Tuning an antibody Fv against translation initiation factor 1A

Target, translation initiation factor 1A from the TACK group of archaea: MSKRKEDREEVERSLDAEMEELLPADELEIFGRVLEPLGKGHFRVECIDNLIRICRVRGKLRGRRAWIKRGDIVLISLWPFQRTKGDIVVRYDRQQVEWLIEKGYIPRDWATLEEG

Starting Fv: VH: EVQLQESGPSLVKPSQTLSLTCSVTGDFLYFQYWSWIRKFPGNKLEYMGYIYYSGSTNYHPSLKSRISITRDTSKNQHYLQLSSVTTEDTATYYCANLSYGYWGEGTLVTVSA VL: DIVLTQSPATLSVTPGDSVSLSCRASQSVDINLHWYQQKSHESPRLLIKYASTLVSGIPSRFSGSGSGTDFTLSINSVETEDFGMYFCQQTNSDPYTFGGGTKLEIK

The two are predicted to dock like this:
């Protein structure tokens, strides 16, 4: 029990450091939740600014394009002149999503989609 | 849970600047869009604009020459200023986070000589 | 600006009736259309987001449908607490806009 708690605390400190480079860098990066694949590397994404966007997977994504599925939490790089479009640049894993919710960065109810 | 509360003068004279504060309490929220909305007599709602976590703003075009939305992250507050008000600016003013569906209680501001 | 036209302006019903409220957009808003309820002396309350997604905690007698330009909010078996104003809102295009509202009142 004591060893398990120490391991969790070490993971949390490592996660804090990891997440610093995965958070929005500016107003052109926002959080999103994948609603459905649209084919050809495109996805319908609900974004934290209350806009659903058509987003494509960016080639330097942390994780593979094949890993993007309904319910994933992502970071979107917005297209400057096309309000309804963006590039997926990060996919957050379960531990990172829990971190984002705990910090209050995304709504808790965004996690319910992954249960369905 | 997050609570929003508007505060400021309830009466403003024509040509003056209307100034309101939105105080955010409860759970801490980062990377959020904080909106101002007003409801006119007759139940018409108008989206006035937002401020993003970074300080970037977006304003309704009809208000762009008169509106300013600013923030103080250390106080977890954001502010609405609307200059050169007229009686047509009389409304109930709300601050809101639309992603979470959180709205303040609203504050009636009357513009009258 | 995208104009949202709500109809009817007033809807008078008896508790237990089922009703539908219309919101029509002047151009497509895809599914970026949301429904709010506002009772007297209260703040707006989000009911439906993205045309058809019921918000957690909202009674299942509320539902939404539509996409593009034509949207409907339905209330199955109206209850006395449902009387008040209903607004649609679009977030597809800047500036975000609201409809003129439908007043749901007791007959």
């Amino acid at each position: 029990m004591s060893k398990r708690k120490e391991d969790r605390e070490e993971v949390e400190r490592s996660l804090d450091a990891e997440m610093e480079e995965l958070l929005p860098a500016d107003e052109l990066e926002i959080f999103g939740r994948v609603l459905e694949p649209l084919g050809k590397g495109h996805f319908r994404v609900e974004c934290i600014d209350n806009l659903i966007r058509i987003c494509r997977v960016r080639g330097k994504l942390r994780g593979r394009r094949a890993w993007i599925k309904r319910g994933d939490i992502v970071l979107i790089s917005l297209w400057p002149f096309q309000r309804t479009k963006g590039d997926i640049v990060v996919r957050y894993d379960r531990q990172q999503v829990e971190w984002l919710i705990e910090k209050g960065y995304i709504p808790r109810d965004w996690a319910t989609l992954e249960e369905g | 849970e997050v609570q929003l509360q508007e505060s400021g003068p309830s009466l403003v004279k024509p040509s003056q600047t209307l100034s309101l504060t939105c105080s955010v309490t409860g759970d801490f929220l980062y990377f959020q869009y904080w909106s101002w909305i007003r409801k006119f007599p007759g139940n018409k709602l108008e989206y006035m604009g937002y401020i993003y976590y970074s300080g970037s703003t977006n304003y309704h075009p009809s208000l762009k020459s008169r509106i300013s939305i600013t923030r103080d992250t250390s106080k977890n507050q954001h502010y609405l200023q609307l200059s050169s008000v007229t009686t047509e600016d009389t409304a109930t003013y709300y601050c809101a986070n639309l992603s979470y569906g959180y709205w303040g209680e609203g504050t009636l501001v009357t513009v009258s000589a | 600006d995208i104009v949202l036209t709500q109809s009817p302006a007033t809807l008078s019903v008896t508790p237990g009736d089922s009703v539908s409220l219309s919101c029509r957009a002047s151009q497509s808003v895809d599914i970026n259309l949301h429904w709010y309820q506002q009772k007297s002396h209260e703040s707006p309350r989000l009911l439906i987001k993205y045309a058809s997604t019921l918000v957690s905690g909202i009674p299942s007698r509320f539902s939404g449908s539509g996409s593009g330009t034509d949207f409907t909010l339905s209330i199955n078996s109206v209850e006395t607490e449902d009387f008040g104003m209903y607004f649609c809102q679009q977030t597809n295009s800047d500036p975000y806009t609201f409809g003129g509202g439908t007043k749901l009142e007791i007959k």

Residues are numbered sequentially along each chain; HC and LC mark the antibody's heavy and light chains. The starting Fv straddled the target's strands and loops. Its HC covered Leu23 to Phe31 and the Gly104 to Pro107 loop, its LC reached Arg44, Ile52 and Arg83, and both met around Ile48 to Asn50.

All structures and outcomes here came from prediction, not from the bench. Each mutant was made from and compared with the best design so far, called the template.

1. The first mutant had tyrosine in place of HC Phe28, which grazed the target's Lys103 and Gly104. The modelled complex was likely no different in strength from the template's. The tyrosine found no lasting partner, suggesting that this edge position had little use for a hydroxyl.

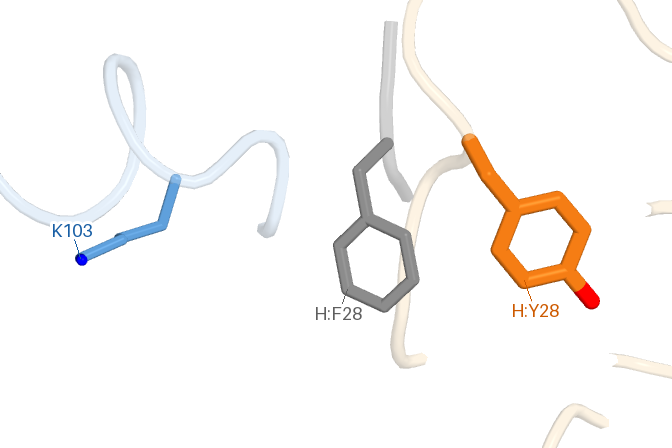
Tyrosine in place of HC Phe28 near target Lys103, with the old side chain gray, the new one orange and the target's residues blue. Only one of the repeated predictions is pictured each time, with dashes for its possible hydrogen bonds; the discussion ignores those that don't recur across predictions.

2. Next came phenylalanine in place of LC Asp94, which lay against the target's Arg83 in a salt bridge. This was predicted to reduce affinity sharply. No reliable pose emerged, but losing the charge and adding a bulky ring could both have hurt.

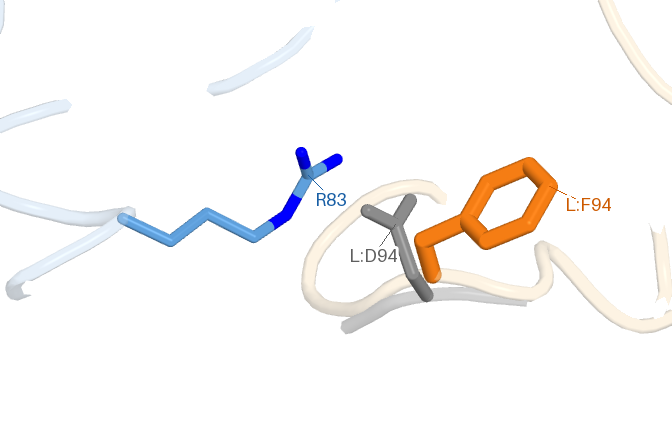
Phenylalanine in place of LC Asp94, overlaid on the template's pose beside target Arg83.

3. This mutant put histidine in place of HC Phe28, asparagine in place of HC Leu29 and leucine in place of HC Phe31. Phe28 brushed the target's Lys103 and Gly104, Leu29 rested on Gly104, and Phe31 covered the target's Leu23, Pro24, Phe31 and Tyr105. The combination was computed to be unfavorable for binding, and its pose was uncertain. Shrinking the ring over that hydrophobic patch was a plausible cause, though untested alone.

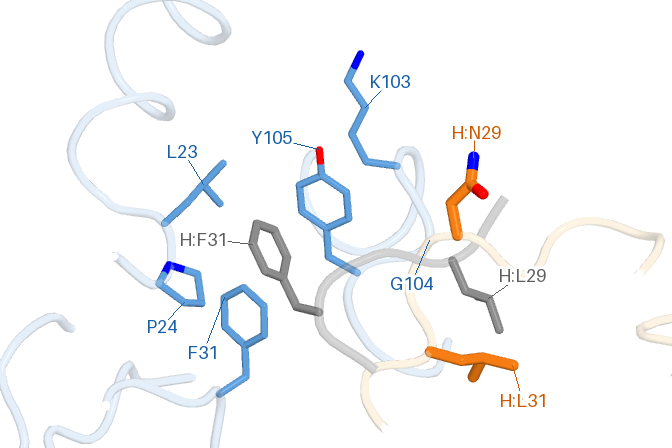
Leucine in place of HC Phe31 and asparagine in place of HC Leu29, overlaid on the template's pose by target Leu23, Pro24, Phe31, Gly104 and Tyr105.

4. Glycine went in place of LC Asp94, the salt-bridge partner of the target's Arg83. It was a predicted loss for binding, milder than with phenylalanine, and again gave no dependable pose. Since both small and large replacements fared poorly, the acid itself probably mattered.

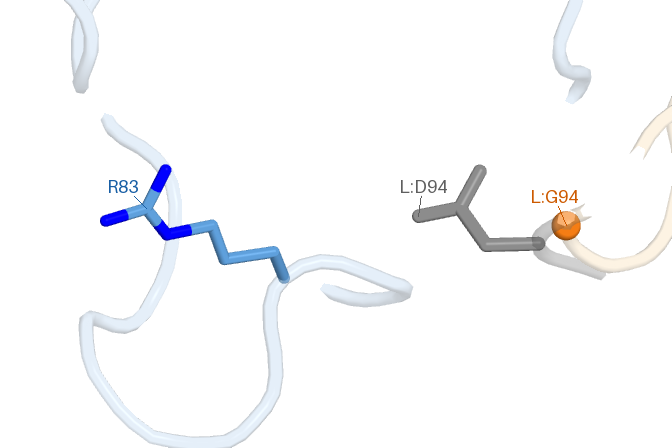
Glycine in place of LC Asp94, with target Arg83.

5. Here the changes were leucine in place of HC Tyr30, glycine in place of HC Leu98 and tyrosine in place of LC Ile31. The old residues respectively touched the target's Tyr105, made a backbone hydrogen bond to Asn50 and leaned on Ile52. The predicted interaction suffered badly, and the Fv could not be placed with confidence. Glycine may have loosened CDR-H3, or tyrosine crowded the target's Ile52.

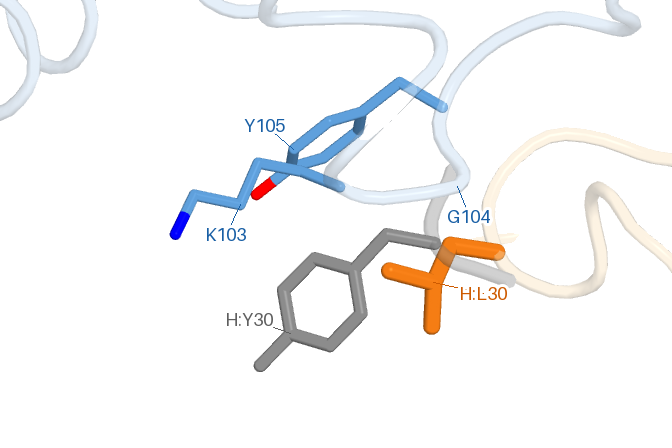
Leucine in place of HC Tyr30, near target Lys103, Gly104 and Tyr105.

6. This mutant had leucine in place of HC Phe31, arginine in place of HC Tyr33 and arginine in place of HC Ser99. Phe31 covered the hydrophobic patch, Tyr33 lay on the target's Ile30, Ile48 and Asp49, and Ser99 hydrogen-bonded to Asn50 and the Ile48 backbone. The modelled complex was likely far looser than the template's, with no trustworthy pose. Long, charged arginines may have fitted poorly in the snug center, although the leucine could share the blame.

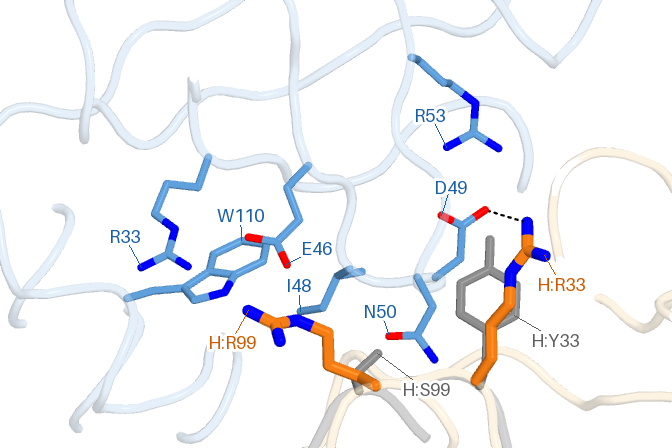
Arginine in place of both HC Ser99 and HC Tyr33, with target residues including Glu46, Ile48, Asp49 and Asn50.

7. Valine was tried in place of HC Leu29, which rested on the target's Gly104. The change was predicted to be affinity-neutral. Valine only skimmed Gly104. HC Gln32 and Tyr53 picked up the target's Phe31 and Pro24 as HC Phe31 let go of them, and LC Asp30 lost its salt bridge to Arg44. Gains and losses perhaps balanced.

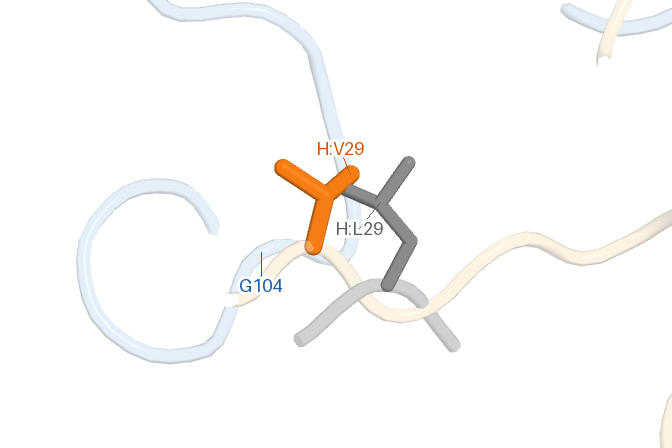
Valine in place of HC Leu29, beside target Gly104.

8. Next were aspartate in place of HC Tyr30, lysine in place of HC Leu98 and valine in place of LC Asn32. Tyr30 touched the target's Tyr105, Leu98's backbone bonded to Asn50, and Asn32 lay on Leu51 while hydrogen-bonding to the Ile52 backbone. The set was computed to be unfavorable for binding, leaving the pose unresolved. Valine cannot make that side-chain hydrogen bond, but either new charge might also have been responsible.

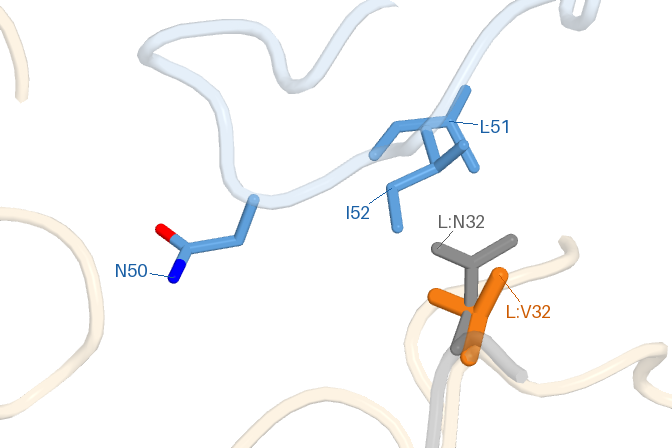
Valine in place of LC Asn32, overlaid on the template's pose by target Asn50, Leu51 and Ile52.

9. Isoleucine went in place of HC Tyr30, a neighbor of the target's Tyr105. The prediction was binding-neutral. Isoleucine kept the contact, so an aromatic ring seemed unnecessary here.

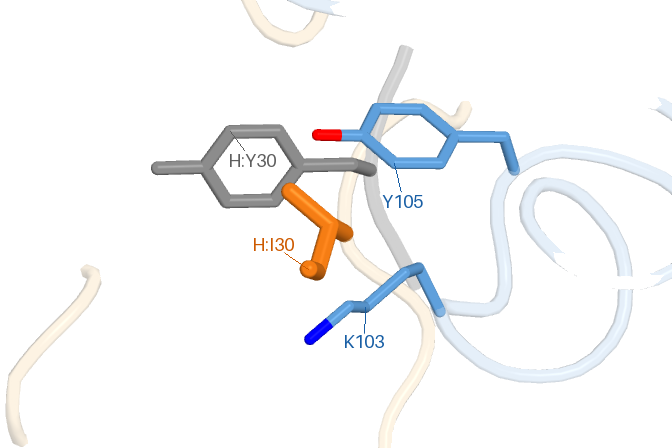
Isoleucine in place of HC Tyr30, with target Lys103 and Tyr105.

10. This mutant had leucine in place of LC Tyr96, which hydrogen-bonded to the target's Arg83 and Asp49 backbone. The predicted interaction benefited, and the mutant became the template. Leucine gave up those bonds and hardly reached Arg83, so the contacts did not explain the gain. A smaller side chain may have let the surfaces settle together.

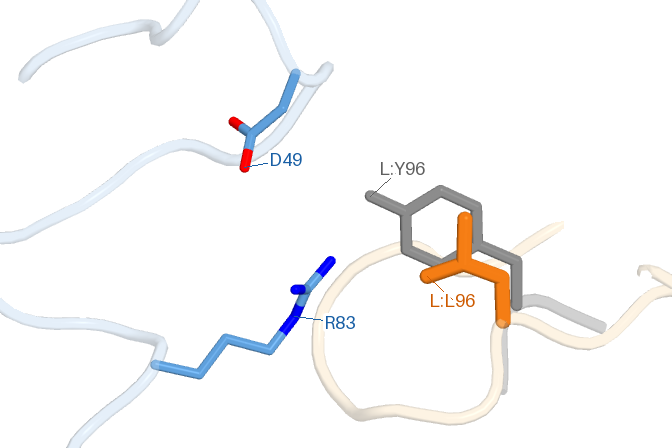
Leucine in place of LC Tyr96, with target Asp49 and Arg83.

11. The changes were serine in place of HC Tyr30, threonine in place of HC Ser99 and tryptophan in place of HC Tyr100. In the template, these respectively touched the target's Tyr105, bonded to the Ile48 backbone and lay on Pro107. The modelled complex was likely looser than the template's. Yet serine kept Tyr105, threonine kept its bond and reached Asn50, Pro107 and Trp110, and tryptophan spread over Gly104, Ile106 and Pro107. The pose shifted and LC Asp94 stopped packing against the target's Arg83, so extra bulk in CDR-H3 may have cost fit elsewhere.

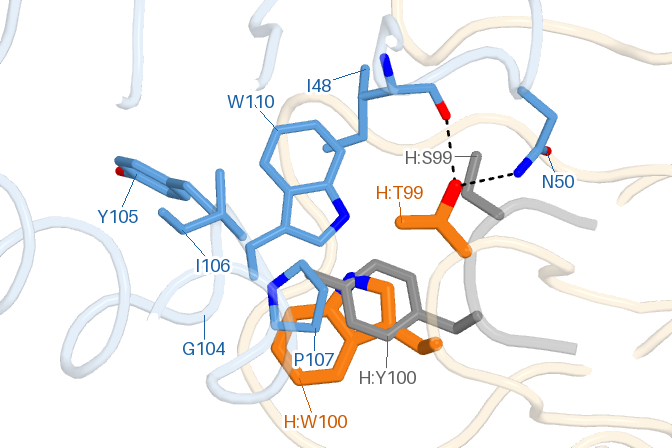
Threonine in place of HC Ser99 and tryptophan in place of HC Tyr100, by target Ile48, Asn50, Gly104 to Pro107 and Trp110.

12. Threonine was put in place of HC Asn58, which had no consistent contact with the target. This was computed to be affinity-neutral. Threonine found no partner either, as expected outside the contact surface.

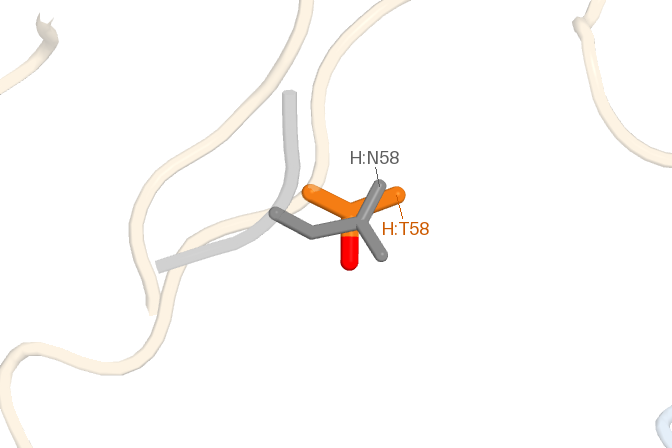
Threonine in place of HC Asn58, with no target residue near enough to draw.

13. This mutant carried serine in place of HC Phe31, tyrosine in place of LC Asp30 and glutamate in place of LC Asp94. Phe31 covered the hydrophobic patch, Asp30 had no stable partner in this template, and Asp94 paired with the target's Arg83. The trio was predicted to be strongly unfavorable for binding. In a shifted pose, tyrosine lay against and hydrogen-bonded to the target's Arg44, but serine merely grazed Gly104 and glutamate held nothing despite keeping the charge. Uncovering the patch and losing the salt bridge probably outweighed the new contact.

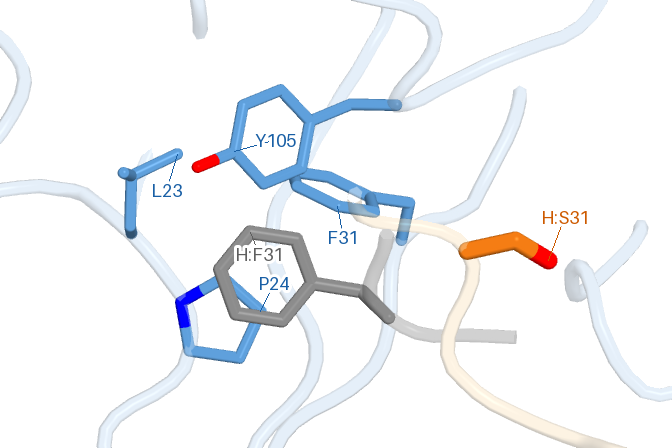
Serine in place of HC Phe31, with target Leu23, Pro24, Phe31 and Tyr105.

14. Next came alanine in place of HC Leu29, methionine in place of HC Ser54 and phenylalanine in place of HC Tyr100. The old residues respectively rested on the target's Gly104, brushed Glu27 and lay on Pro107. Together they were a predicted gain for binding, and this became the template, retaining LC Leu96. Alanine met the target's Gly104 and Tyr105, methionine lay along Asp26 and Glu27, and phenylalanine spanned Gly104 to Pro107. As the pose moved, HC Gln32 bonded to the Gly104 backbone and HC Tyr50 to Asp49, while some contacts with Glu27, Ile52 and Arg83 lapsed. Trimmer side chains may have seated the loop better, but no single change could be credited.

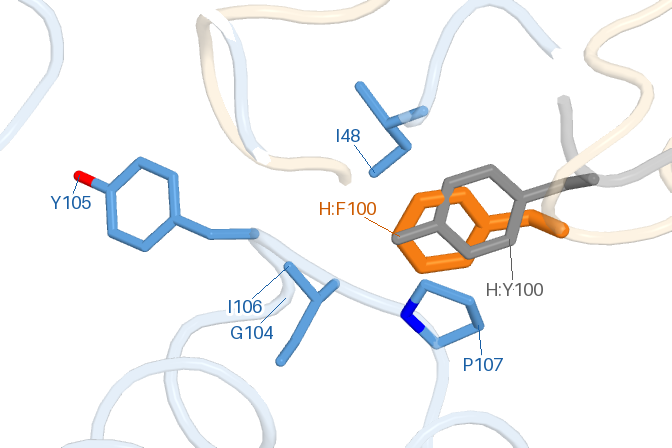
Phenylalanine in place of HC Tyr100, with target Ile48 and Gly104 to Pro107.

15. This mutant had methionine in place of HC Leu98, phenylalanine in place of LC Asn32 and arginine in place of LC Tyr50. These positions respectively grazed the target's Asn50, touched Ile52, and lay against Glu46 with a hydrogen bond. The predicted interaction was essentially unaffected, so the template stayed. Methionine still only skimmed Asn50, while phenylalanine added Leu35. Arginine formed a salt bridge with the target's Glu46 but sat near its Arg33, where repulsion may have cancelled the benefit.

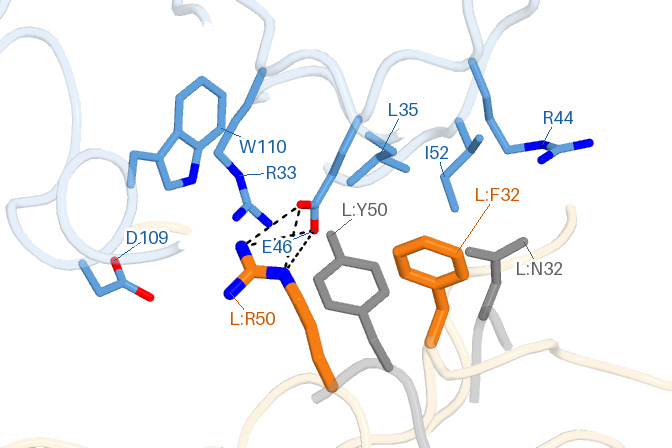
Arginine in place of LC Tyr50 and phenylalanine in place of LC Asn32, with target residues including Arg33, Leu35, Glu46 and Ile52.

The best design overall was mutant 14, combining HC Ala29, Met54 and Phe100 with LC Leu96. It was predicted to bind far better than the starting Fv, with moderate confidence in the modelled interface.

Final Fv: VH: EVQLQESGPSLVKPSQTLSLTCSVTGDFAYFQYWSWIRKFPGNKLEYMGYIYYMGSTNYHPSLKSRISITRDTSKNQHYLQLSSVTTEDTATYYCANLSFGYWGEGTLVTVSA VL: DIVLTQSPATLSVTPGDSVSLSCRASQSVDINLHWYQQKSHESPRLLIKYASTLVSGIPSRFSGSGSGTDFTLSINSVETEDFGMYFCQQTNSDPLTFGGGTKLEIK

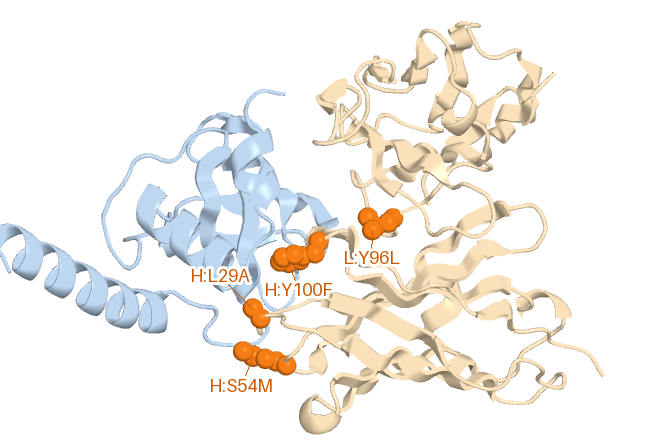
The final complex, with the target pale blue, the Fv pale orange and side chains that differ from the start as orange spheres.

For this target, the predictions favor an aromatic ring at HC 31 over the target's Leu23, Pro24, Phe31 and Tyr105, and phenylalanine at HC 100 against Gly104 to Pro107, accompanied by a small HC 29 and methionine at HC 54. At the target's Ile48 to Asn50, they favor keeping HC Tyr33, HC Tyr50 and a small hydrogen-bonding HC Ser99, with leucine rather than tyrosine at LC 96. Much of this rests on combined changes.

They also favor aspartate at LC 94, although it ended up against the target's Leu51 rather than Arg83. HC 28, 30 and 58 tolerated the single changes tried. The things to avoid appear to be shrinking HC Phe31, replacing LC Asp94, and putting bulk or charge at HC 33 and 99. Extra contacts alone did not guarantee a better prediction.